The target was ribosome-binding factor A.

Target sequence: MESTRQSKISRLLQKDLSEIFQMESRNLFQGKMISVTRVRISPDLGLAKVYLSIFPSDQAESVLKEVKIQTKNLRRLLGNRVGKQLRVVPALSFYVDDSLDYIANIDSLLDK

Starting minibinder sequence: PPDGEFDRELSIRWLREILSFAREARDPADRKVLYRYLRIFMEIYRDFGGDLGDKEIERLFEEIEEALQ

Here is the predicted structure of the unmutated complex.
């Protein structure tokens, strides 16, 4: 259960991390697309769990490995983007997202 | 905390990349990932004050939806 402040910060982190992954796709992640599907931030704002969806889908495990190797670099890049909005940049941990909500959303888009 | 700023140029570049992949993706799993990207982007765009009347953004949304049809 997240407070309104936690929810706003989670959305900010989702936005800024998504942009970082887009900008760094070619240089750090060999051109793979990485979507941030959800961010869950701890109540003290010290840790953010970051859930990813990776394209192409058969590259997910190898790309997650590289994301984990790059964690310090990604936190530094995040700090450059959110340092005026957040007093402390959270530590990051990364996971692949296999949520069923993903499937339901695709069905909604296809029902045009 | 101050409002996050919406980066229009990065957003256009992101949408163009999604469109390029949408036109080439044949694998249903890859198409599902691309739909998820589009939905997440649209929600973030709205949440951070993105201009839904922006003609280039609107055109890109329509083109991606058409490509994924």
């Amino acid at each position: 259960m997240e407070s309104t402040r936690q929810s706003k910060i989670s959305r900010l982190l989702q936005k800024d991390l998504s942009e970082i992954f887009q900008m760094e796709s070619r240089n750090l992640f060999q051109g793979k697309m990485i979507s941030v599907t959800r961010v869950r931030i701890s109540p003290d704002l010290g840790l953010a769990k970051v859930y990813l969806s990776i394209f192409p889908s058969d590259q997910a495990e190898s790309v997650l490995k590289e994301v984990k190797i790059q964690t310090k670099n990604l936190r530094r890049l995040l700090g450059n983007r959110v340092g005026k909005q957040l007093r402390v940049v959270p530590a990051l941990s990364f996971y692949v997202d296999d949520s069923l909500d993903y499937i339901a959303n695709i069905d909604s888009l296809l029902d045009k | 905390p101050p409002d996050g700023e919406f980066d229009r140029e990065l957003s256009i570049r992101w949408l163009r990349e999604i469109l390029s992949f949408a036109r080439e993706a044949r694998d249903p799993a890859d198409r599902k990932v691309l739909y998820r990207y589009l939905r997440i982007f649209m929600e973030i765009y709205r949440d951070f004050g993105g201009d839904l009347g922006d003609k280039e953004i609107e055109r890109l949304f329509e083109e991606i939806e058409e490509a994924l049809q």

Every structure and outcome here was computed rather than measured, with each effect resting on how a model rated the predicted interface.

## Variant 1: positions 10, 40 and 44

The starting binder, the first template, received phenylalanine in place of Leu10 and threonine in place of both Ile40 and Ile44. Leu10 had rested against target Glu19, Gln22 and Met23, Ile40 against target Thr37, and Ile44 against target Gln14 and Lys15. Predicted affinity fell, and the template was kept. No reliable complex emerged to show which mutation was responsible.

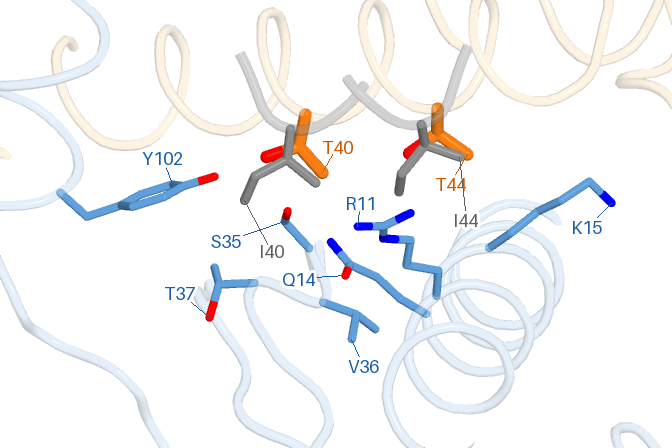
Threonine in place of Ile40 and Ile44, with old side chains gray, new ones orange, and target residues, including Gln14, Lys15 and Thr37, blue. These views use one predicted model apiece and draw its polar contacts as dashes; the text goes by what most predictions agree on, which may be fewer bonds.

## Variant 2: positions 3, 33 and 35

This variant carried serine in place of Asp3, alanine in place of Val33 and arginine in place of Tyr35. On the target, Asp3 had grazed Gln85, Val33 had met Phe55, and Tyr35 had lain against Ile106 and Leu109. The mutations were predicted to strengthen binding, and all entered the template. The binder shifted: Ser3 hydrogen-bonded to target Gln85, Ala33 brushed target Leu100, and Arg35 had no lasting partner. The new bond may have helped, but its effect was not isolated.

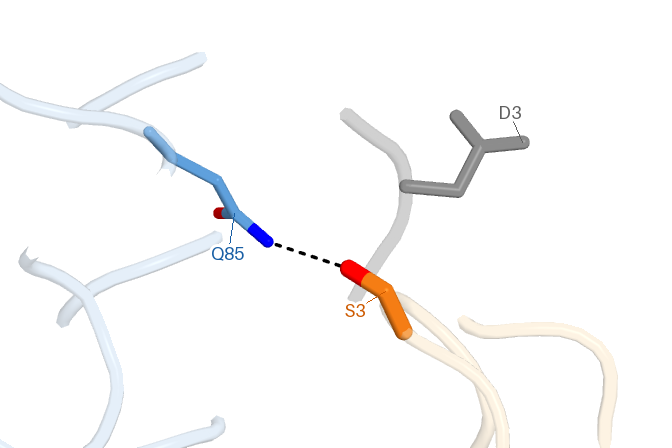
Serine in place of Asp3 near target Gln85, with the old binder laid onto the new pose.

## Variant 3: positions 18, 40 and 48

Tryptophan went in place of both Ile18 and Phe48, and histidine in place of Ile40. Ile18 had contacted target Met33, Ile40 target Thr37, and Phe48 target Arg11, Leu12 and Lys15. Predicted affinity was far lower, and the binder could not be placed with confidence. The larger rings may have crowded the interface.

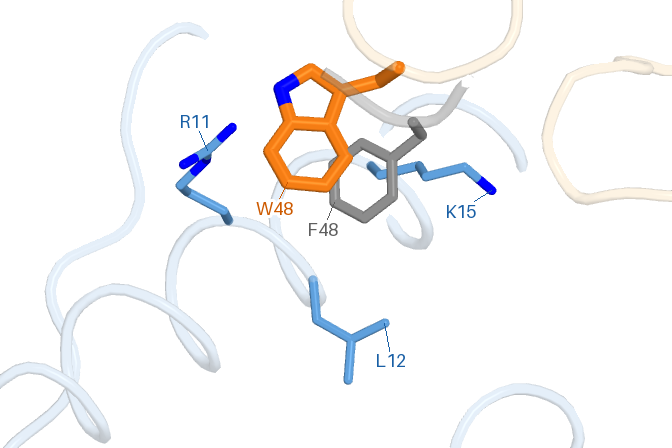
Tryptophan in place of Phe48, with target Arg11, Leu12 and Lys15.

## Variant 4: position 37

The sole mutation was alanine in place of Tyr37, which had reached from the binder's second helix to target strand residues Met33 and Ser35. Predicted affinity rose, making this the template. Ala37 only skimmed those residues and target Phe55, so removing the ring perhaps let the helix settle better against the strand.

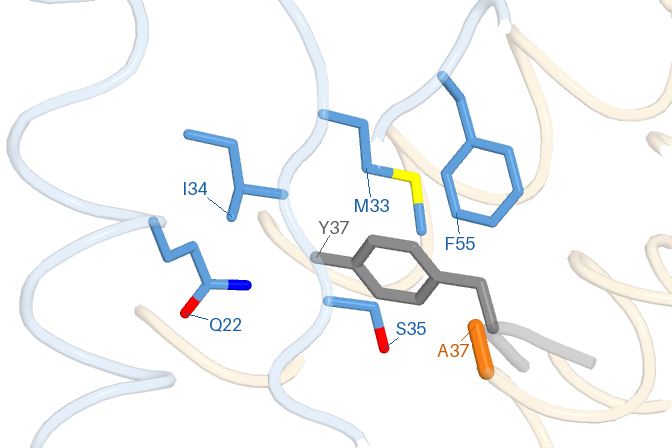
Alanine in place of Tyr37, near target Met33, Ser35 and Phe55.

## Variant 5: positions 33, 39 and 62

Valine went in place of both Ala33 and Arg39, and arginine in place of Glu62. Only Ala33 had held a steady contact in this template, with target Phe55. The combination was predicted to strengthen binding greatly and was carried forward. Val33 also met target Phe55, while Val39 and Arg62 stayed free. Binder Glu17 gained a salt bridge to target Arg26, and binder Glu43 lost one to target Arg11. Valine plausibly covered the aromatic ring better than alanine, although it was not tested alone.

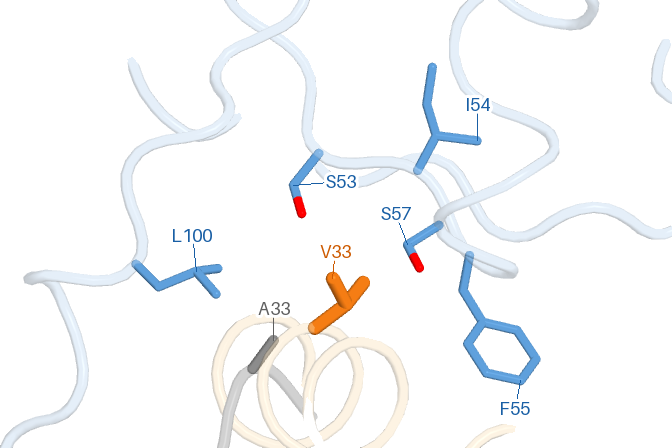
Valine in place of Ala33, near target Ile54, Phe55 and Ser57.

## Variant 6: position 40

Alanine was put in place of Ile40, which had leaned on target Thr37. Predicted affinity was lower. Ala40 still reached that threonine, but binder Arg36 traded its salt bridge with target Asp97 for a backbone hydrogen bond. Binder Glu17 lost its bridge too, while binder Arg62 gained one to target Asp107. The cost may have come from this wider rearrangement.

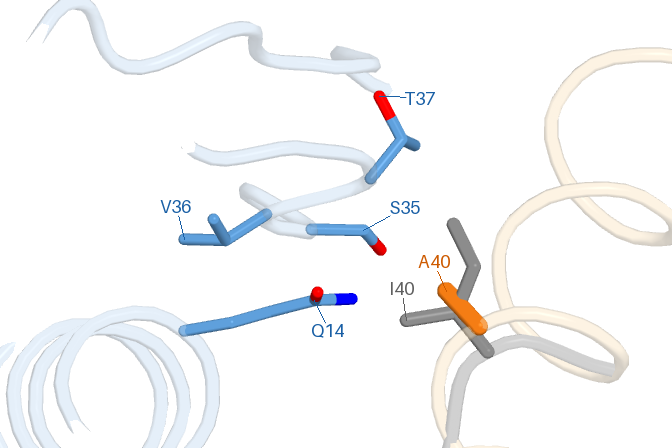
Alanine in place of Ile40, near target Val36 and Thr37.

## Variant 7: positions 32, 39 and 40

Alanine in place of Ile40 was combined with glutamine in place of Lys32 and arginine in place of Val39. Ile40 had met target Thr37, Lys32 had grazed target Leu100, and Val39 had lacked a steady partner. Together they were predicted to weaken binding. Gln32 lay against target Leu100 and hydrogen-bonded to the backbone of target Asp101, while Arg39 brushed target Tyr102 and Ile103. Binder Glu17 and Arg36 again lost their salt bridges, possibly outweighing those gains.

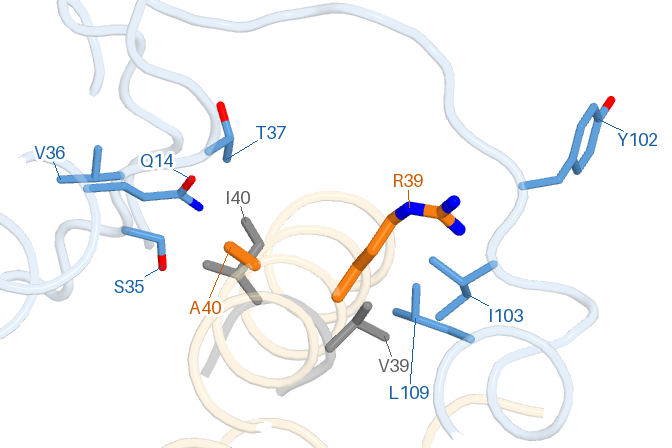
Alanine in place of Ile40 and arginine in place of Val39, near target Thr37, Tyr102 and Ile103.

## Variant 8: position 5

Arginine went in place of Glu5, a loop residue lightly touching target Lys15 and Glu19. Predicted affinity was essentially unchanged, and the template stayed. Arg5 found no lasting contact, suggesting that charge mattered little here.

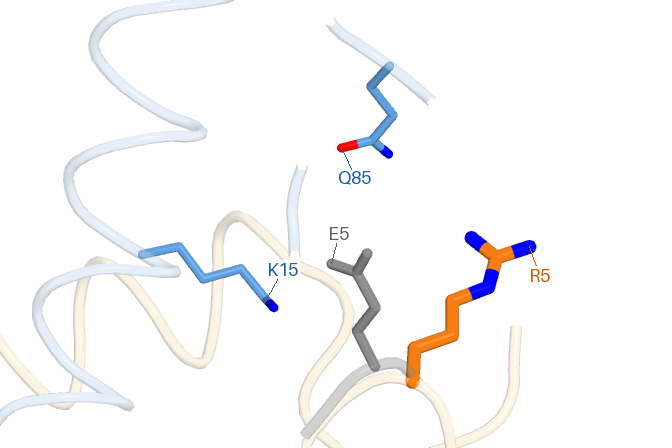
Arginine in place of Glu5, with target Lys15 and Gln85.

## Variant 9: position 34

This variant had arginine in place of Leu34, a second-helix residue resting on target Phe55. Predicted affinity fell sharply. No dependable binding arrangement was found, probably because a long, charged side chain suited this hydrophobic patch poorly.

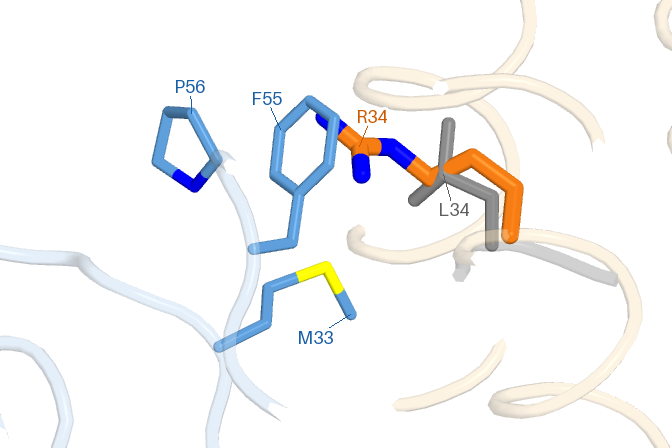
Arginine in place of Leu34, laid onto the template's pose near target Met33, Phe55 and Pro56.

## Variant 10: position 32

Glutamine was tried alone in place of Lys32, which had just reached target Leu100. The mutation was predicted to weaken binding. Gln32 made fuller contact with that leucine, so the contacts did not explain the result. Losing the positive charge near target Asp97 and Asp101 was one possible cause.

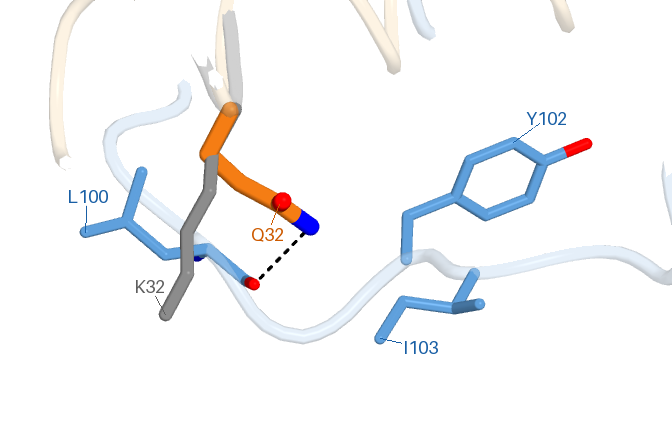
Glutamine in place of Lys32, with target Leu100, Tyr102 and Ile103.

## Variant 11: positions 30, 32 and 36

The mutations were threonine in place of Asp30, glutamine in place of Lys32 and glutamate in place of Arg36. On the target, Asp30 had touched Phe55 and Pro56 and hydrogen-bonded to Ser57, Lys32 had grazed Leu100, and Arg36 had met Thr37 and formed a salt bridge with Asp97. Predicted affinity was much lower, with no trustworthy complex. Glu36 may have repelled target Asp97, though the other mutations could also have contributed.

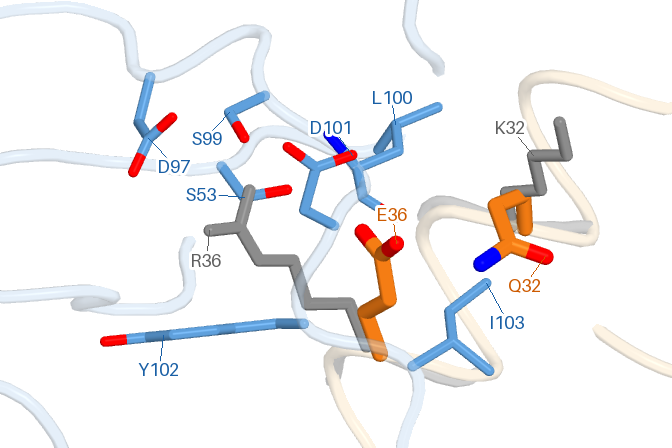
Glutamate in place of Arg36 and glutamine in place of Lys32, laid onto the template's pose near target Asp97 and Leu100.

## Variant 12: positions 14, 40 and 42

Methionine went in place of Trp14, valine in place of Ile40 and glutamine in place of Met42. Trp14, on the first helix, had spanned target Gln22 and Met33; Ile40 had met target Thr37, and Met42 had no regular partner. Predicted affinity fell steeply. Val40 kept its contact and Gln42 stayed free, but Met14 lay against target Ser18 and Gln22, and neither it nor binder Ile18 covered target Met33. That lost hydrophobic packing was a likely contributor.

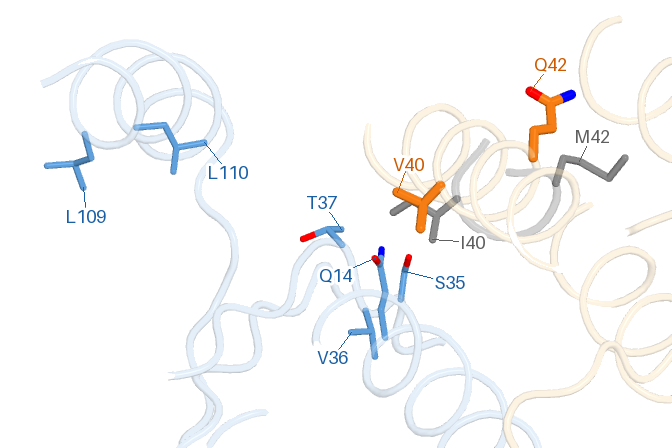
Valine in place of Ile40 and glutamine in place of Met42, with target Thr37, Leu109 and Leu110.

## Variant 13: positions 29, 34 and 41

This variant had asparagine in place of Ala29 and tyrosine in place of both Leu34 and Phe41. Leu34 had rested on target Phe55, while Ala29 and Phe41 had skimmed target Ser57 and Gln22, respectively. The set was predicted to weaken binding considerably. Tyr34 contacted target Met33 and Phe55, Asn29 brushed target Leu100, and Tyr41 had no steady partner. Binder Asp30 lost its hydrogen bond to the backbone of target Ser57, perhaps because larger neighbours displaced that end of the helix.

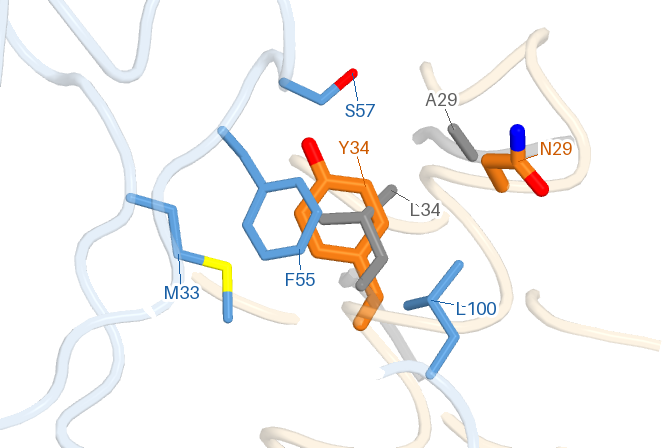
Tyrosine in place of Leu34 and asparagine in place of Ala29, with target Met33, Phe55, Ser57 and Leu100.

## Variant 14: positions 14, 39 and 47

Methionine in place of Trp14 came with arginine in place of Val39 and glutamate in place of Asp47. Trp14 had covered target Gln22 and Met33, Val39 had been free, and Asp47 had formed a salt bridge with target Arg11. Predicted affinity fell. Glu47 preserved the bridge, and Arg39 remained unengaged. As in variant 12, binder positions 14 and 18 lost target Met33 and binder Glu17 lost its bridge, implicating the missing tryptophan without isolating it.

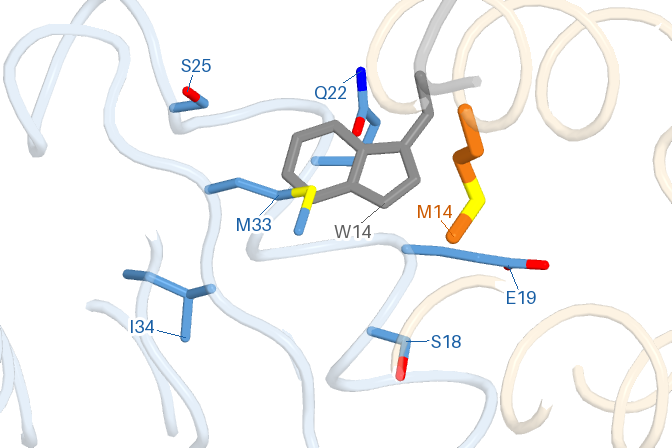
Methionine in place of Trp14, near target Ser18, Gln22 and Met33.

## Variant 15: positions 27, 34 and 61

Leucine went in place of both Asp27 and Phe61, and glutamate in place of Leu34. Asp27 had grazed target Ser57 from a loop, Leu34 had met target Phe55, and third-helix Phe61 had no lasting target contact. Predicted affinity was far lower, and the binder's placement was uncertain. Given variant 9, a charge at position 34 was the likeliest cause.

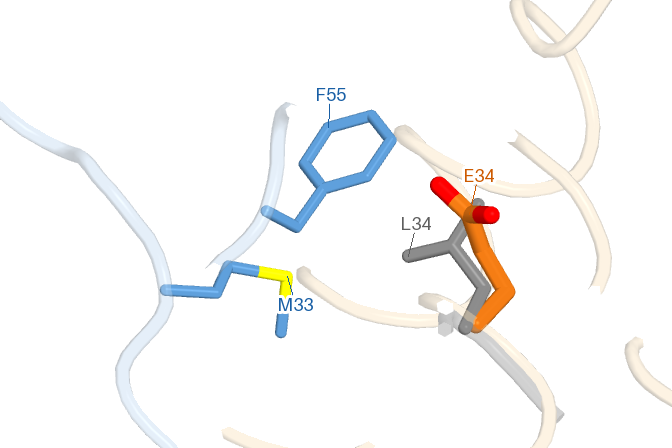
Glutamate in place of Leu34, laid onto the template's pose near target Met33 and Phe55.

## Variant 16: positions 39, 40 and 41

The mutations were arginine in place of Val39, alanine in place of Ile40 and glutamine in place of Phe41. Val39 had been free, Ile40 had leaned on target Thr37, and Phe41 had skimmed target Gln22. Predicted affinity was higher, and the variant became the template. Gln41 hydrogen-bonded to target Gln22, while Arg39 and Ala40 made only glancing contacts. Binder Glu17 now lay against target Met33, although it and binder Arg36 lost their earlier salt bridges. Since Ala40 had been unfavorable alone and in variant 7, the polar pairing of Gln41 plausibly helped, perhaps only in this combination.

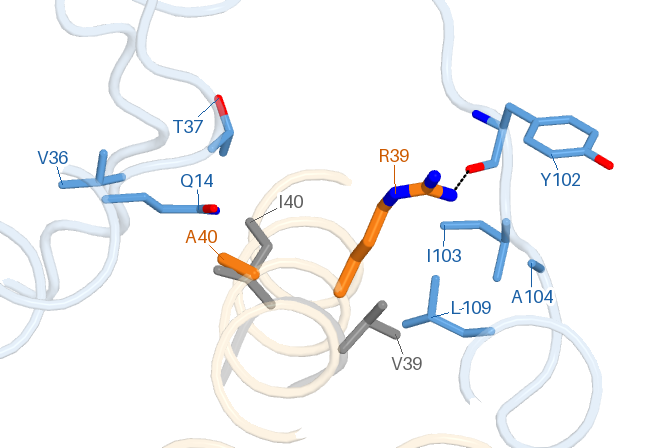
Alanine in place of Ile40 and arginine in place of Val39, near target Gln14, Thr37, Tyr102 and Leu109.

## Variant 17: positions 21, 30 and 46

Tyrosine went in place of Phe21, threonine in place of Asp30 and tryptophan in place of Arg46. On the target, Phe21 had covered Met33 and Phe55, Asp30 had touched Phe55 and hydrogen-bonded to Ser57, and Arg46 had met Leu110. These mutations were predicted to weaken binding. Tyr21 kept the ring's contacts, but Thr30 retained only target Phe55, and Trp46 had no steady partner. The missing hydrogen bonds were a reasonable suspect.

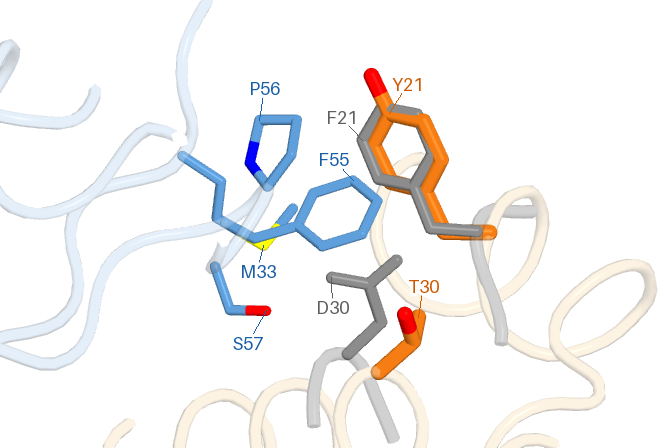
Tyrosine in place of Phe21 and threonine in place of Asp30, near target Met33, Phe55 and Ser57.

## Variant 18: positions 37, 48 and 65

This variant carried asparagine in place of Ala37, glutamate in place of Phe48 and leucine in place of Glu65. On the target, Ala37 had brushed Met33 and Ser35, Phe48 had covered Arg11, Leu12 and Lys15, and Glu65 had touched Asn105 and hydrogen-bonded to the Ile106 backbone. Predicted affinity fell a long way. Asn37 added a hydrogen bond to target Ser53, but Glu48 kept only target Lys15, and Leu65 met target Ile106 and Asp107 without the backbone bond. Lost aromatic packing or renewed bulk at position 37 may have contributed.

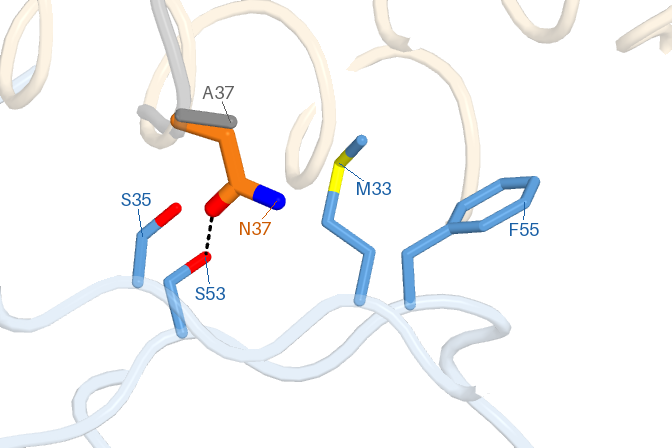
Asparagine in place of Ala37, with target Met33, Ser35, Ser53 and Phe55.

## The resulting design

Variant 16 was the best overall, with predicted affinity far higher than the starting binder's and a confidently modelled interface. It carried Ser3, Arg35, Ala37, Ala40, Gln41 and Arg62, while positions 33 and 39 had returned to their starting residues.

Final sequence: PPSGEFDRELSIRWLREILSFAREARDPADRKVLRRALRAQMEIYRDFGGDLGDKEIERLFREIEEALQ

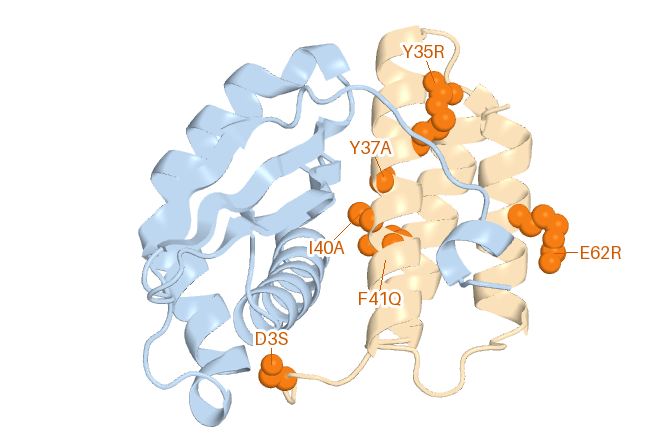
The final complex, with the target pale blue, the binder pale orange and side chains that differ from the start as orange spheres.

## What the predictions favored

The predictions favored hydrophobic cover over target Met33 and Phe55, supplied by binder Trp14, Ile18, Phe21, Val33 and Leu34, with a small residue at position 37. Along the target helix bearing Arg11, Lys15 and Gln22, the best design kept nonpolar Leu10 and Ile44, aromatic Phe48 and an acid at position 47.

Polar partners surrounded this packing: binder Asp30 with target Ser57, binder Gln41 with target Gln22, and binder Ser3 with target Asp16 and Gln85. Basic residues at binder positions 32, 35 and 36 appeared to suit the acidic target loop containing Asp97 and Asp101.

The clearest binder mutations to avoid were arginine in place of Leu34 and, less severely, glutamine in place of Lys32. Combined mutations also argued against an acid at position 34 or 36 and against replacing Trp14, Asp30 or Phe48. Alanine at position 40 was favored only alongside Arg39 and Gln41.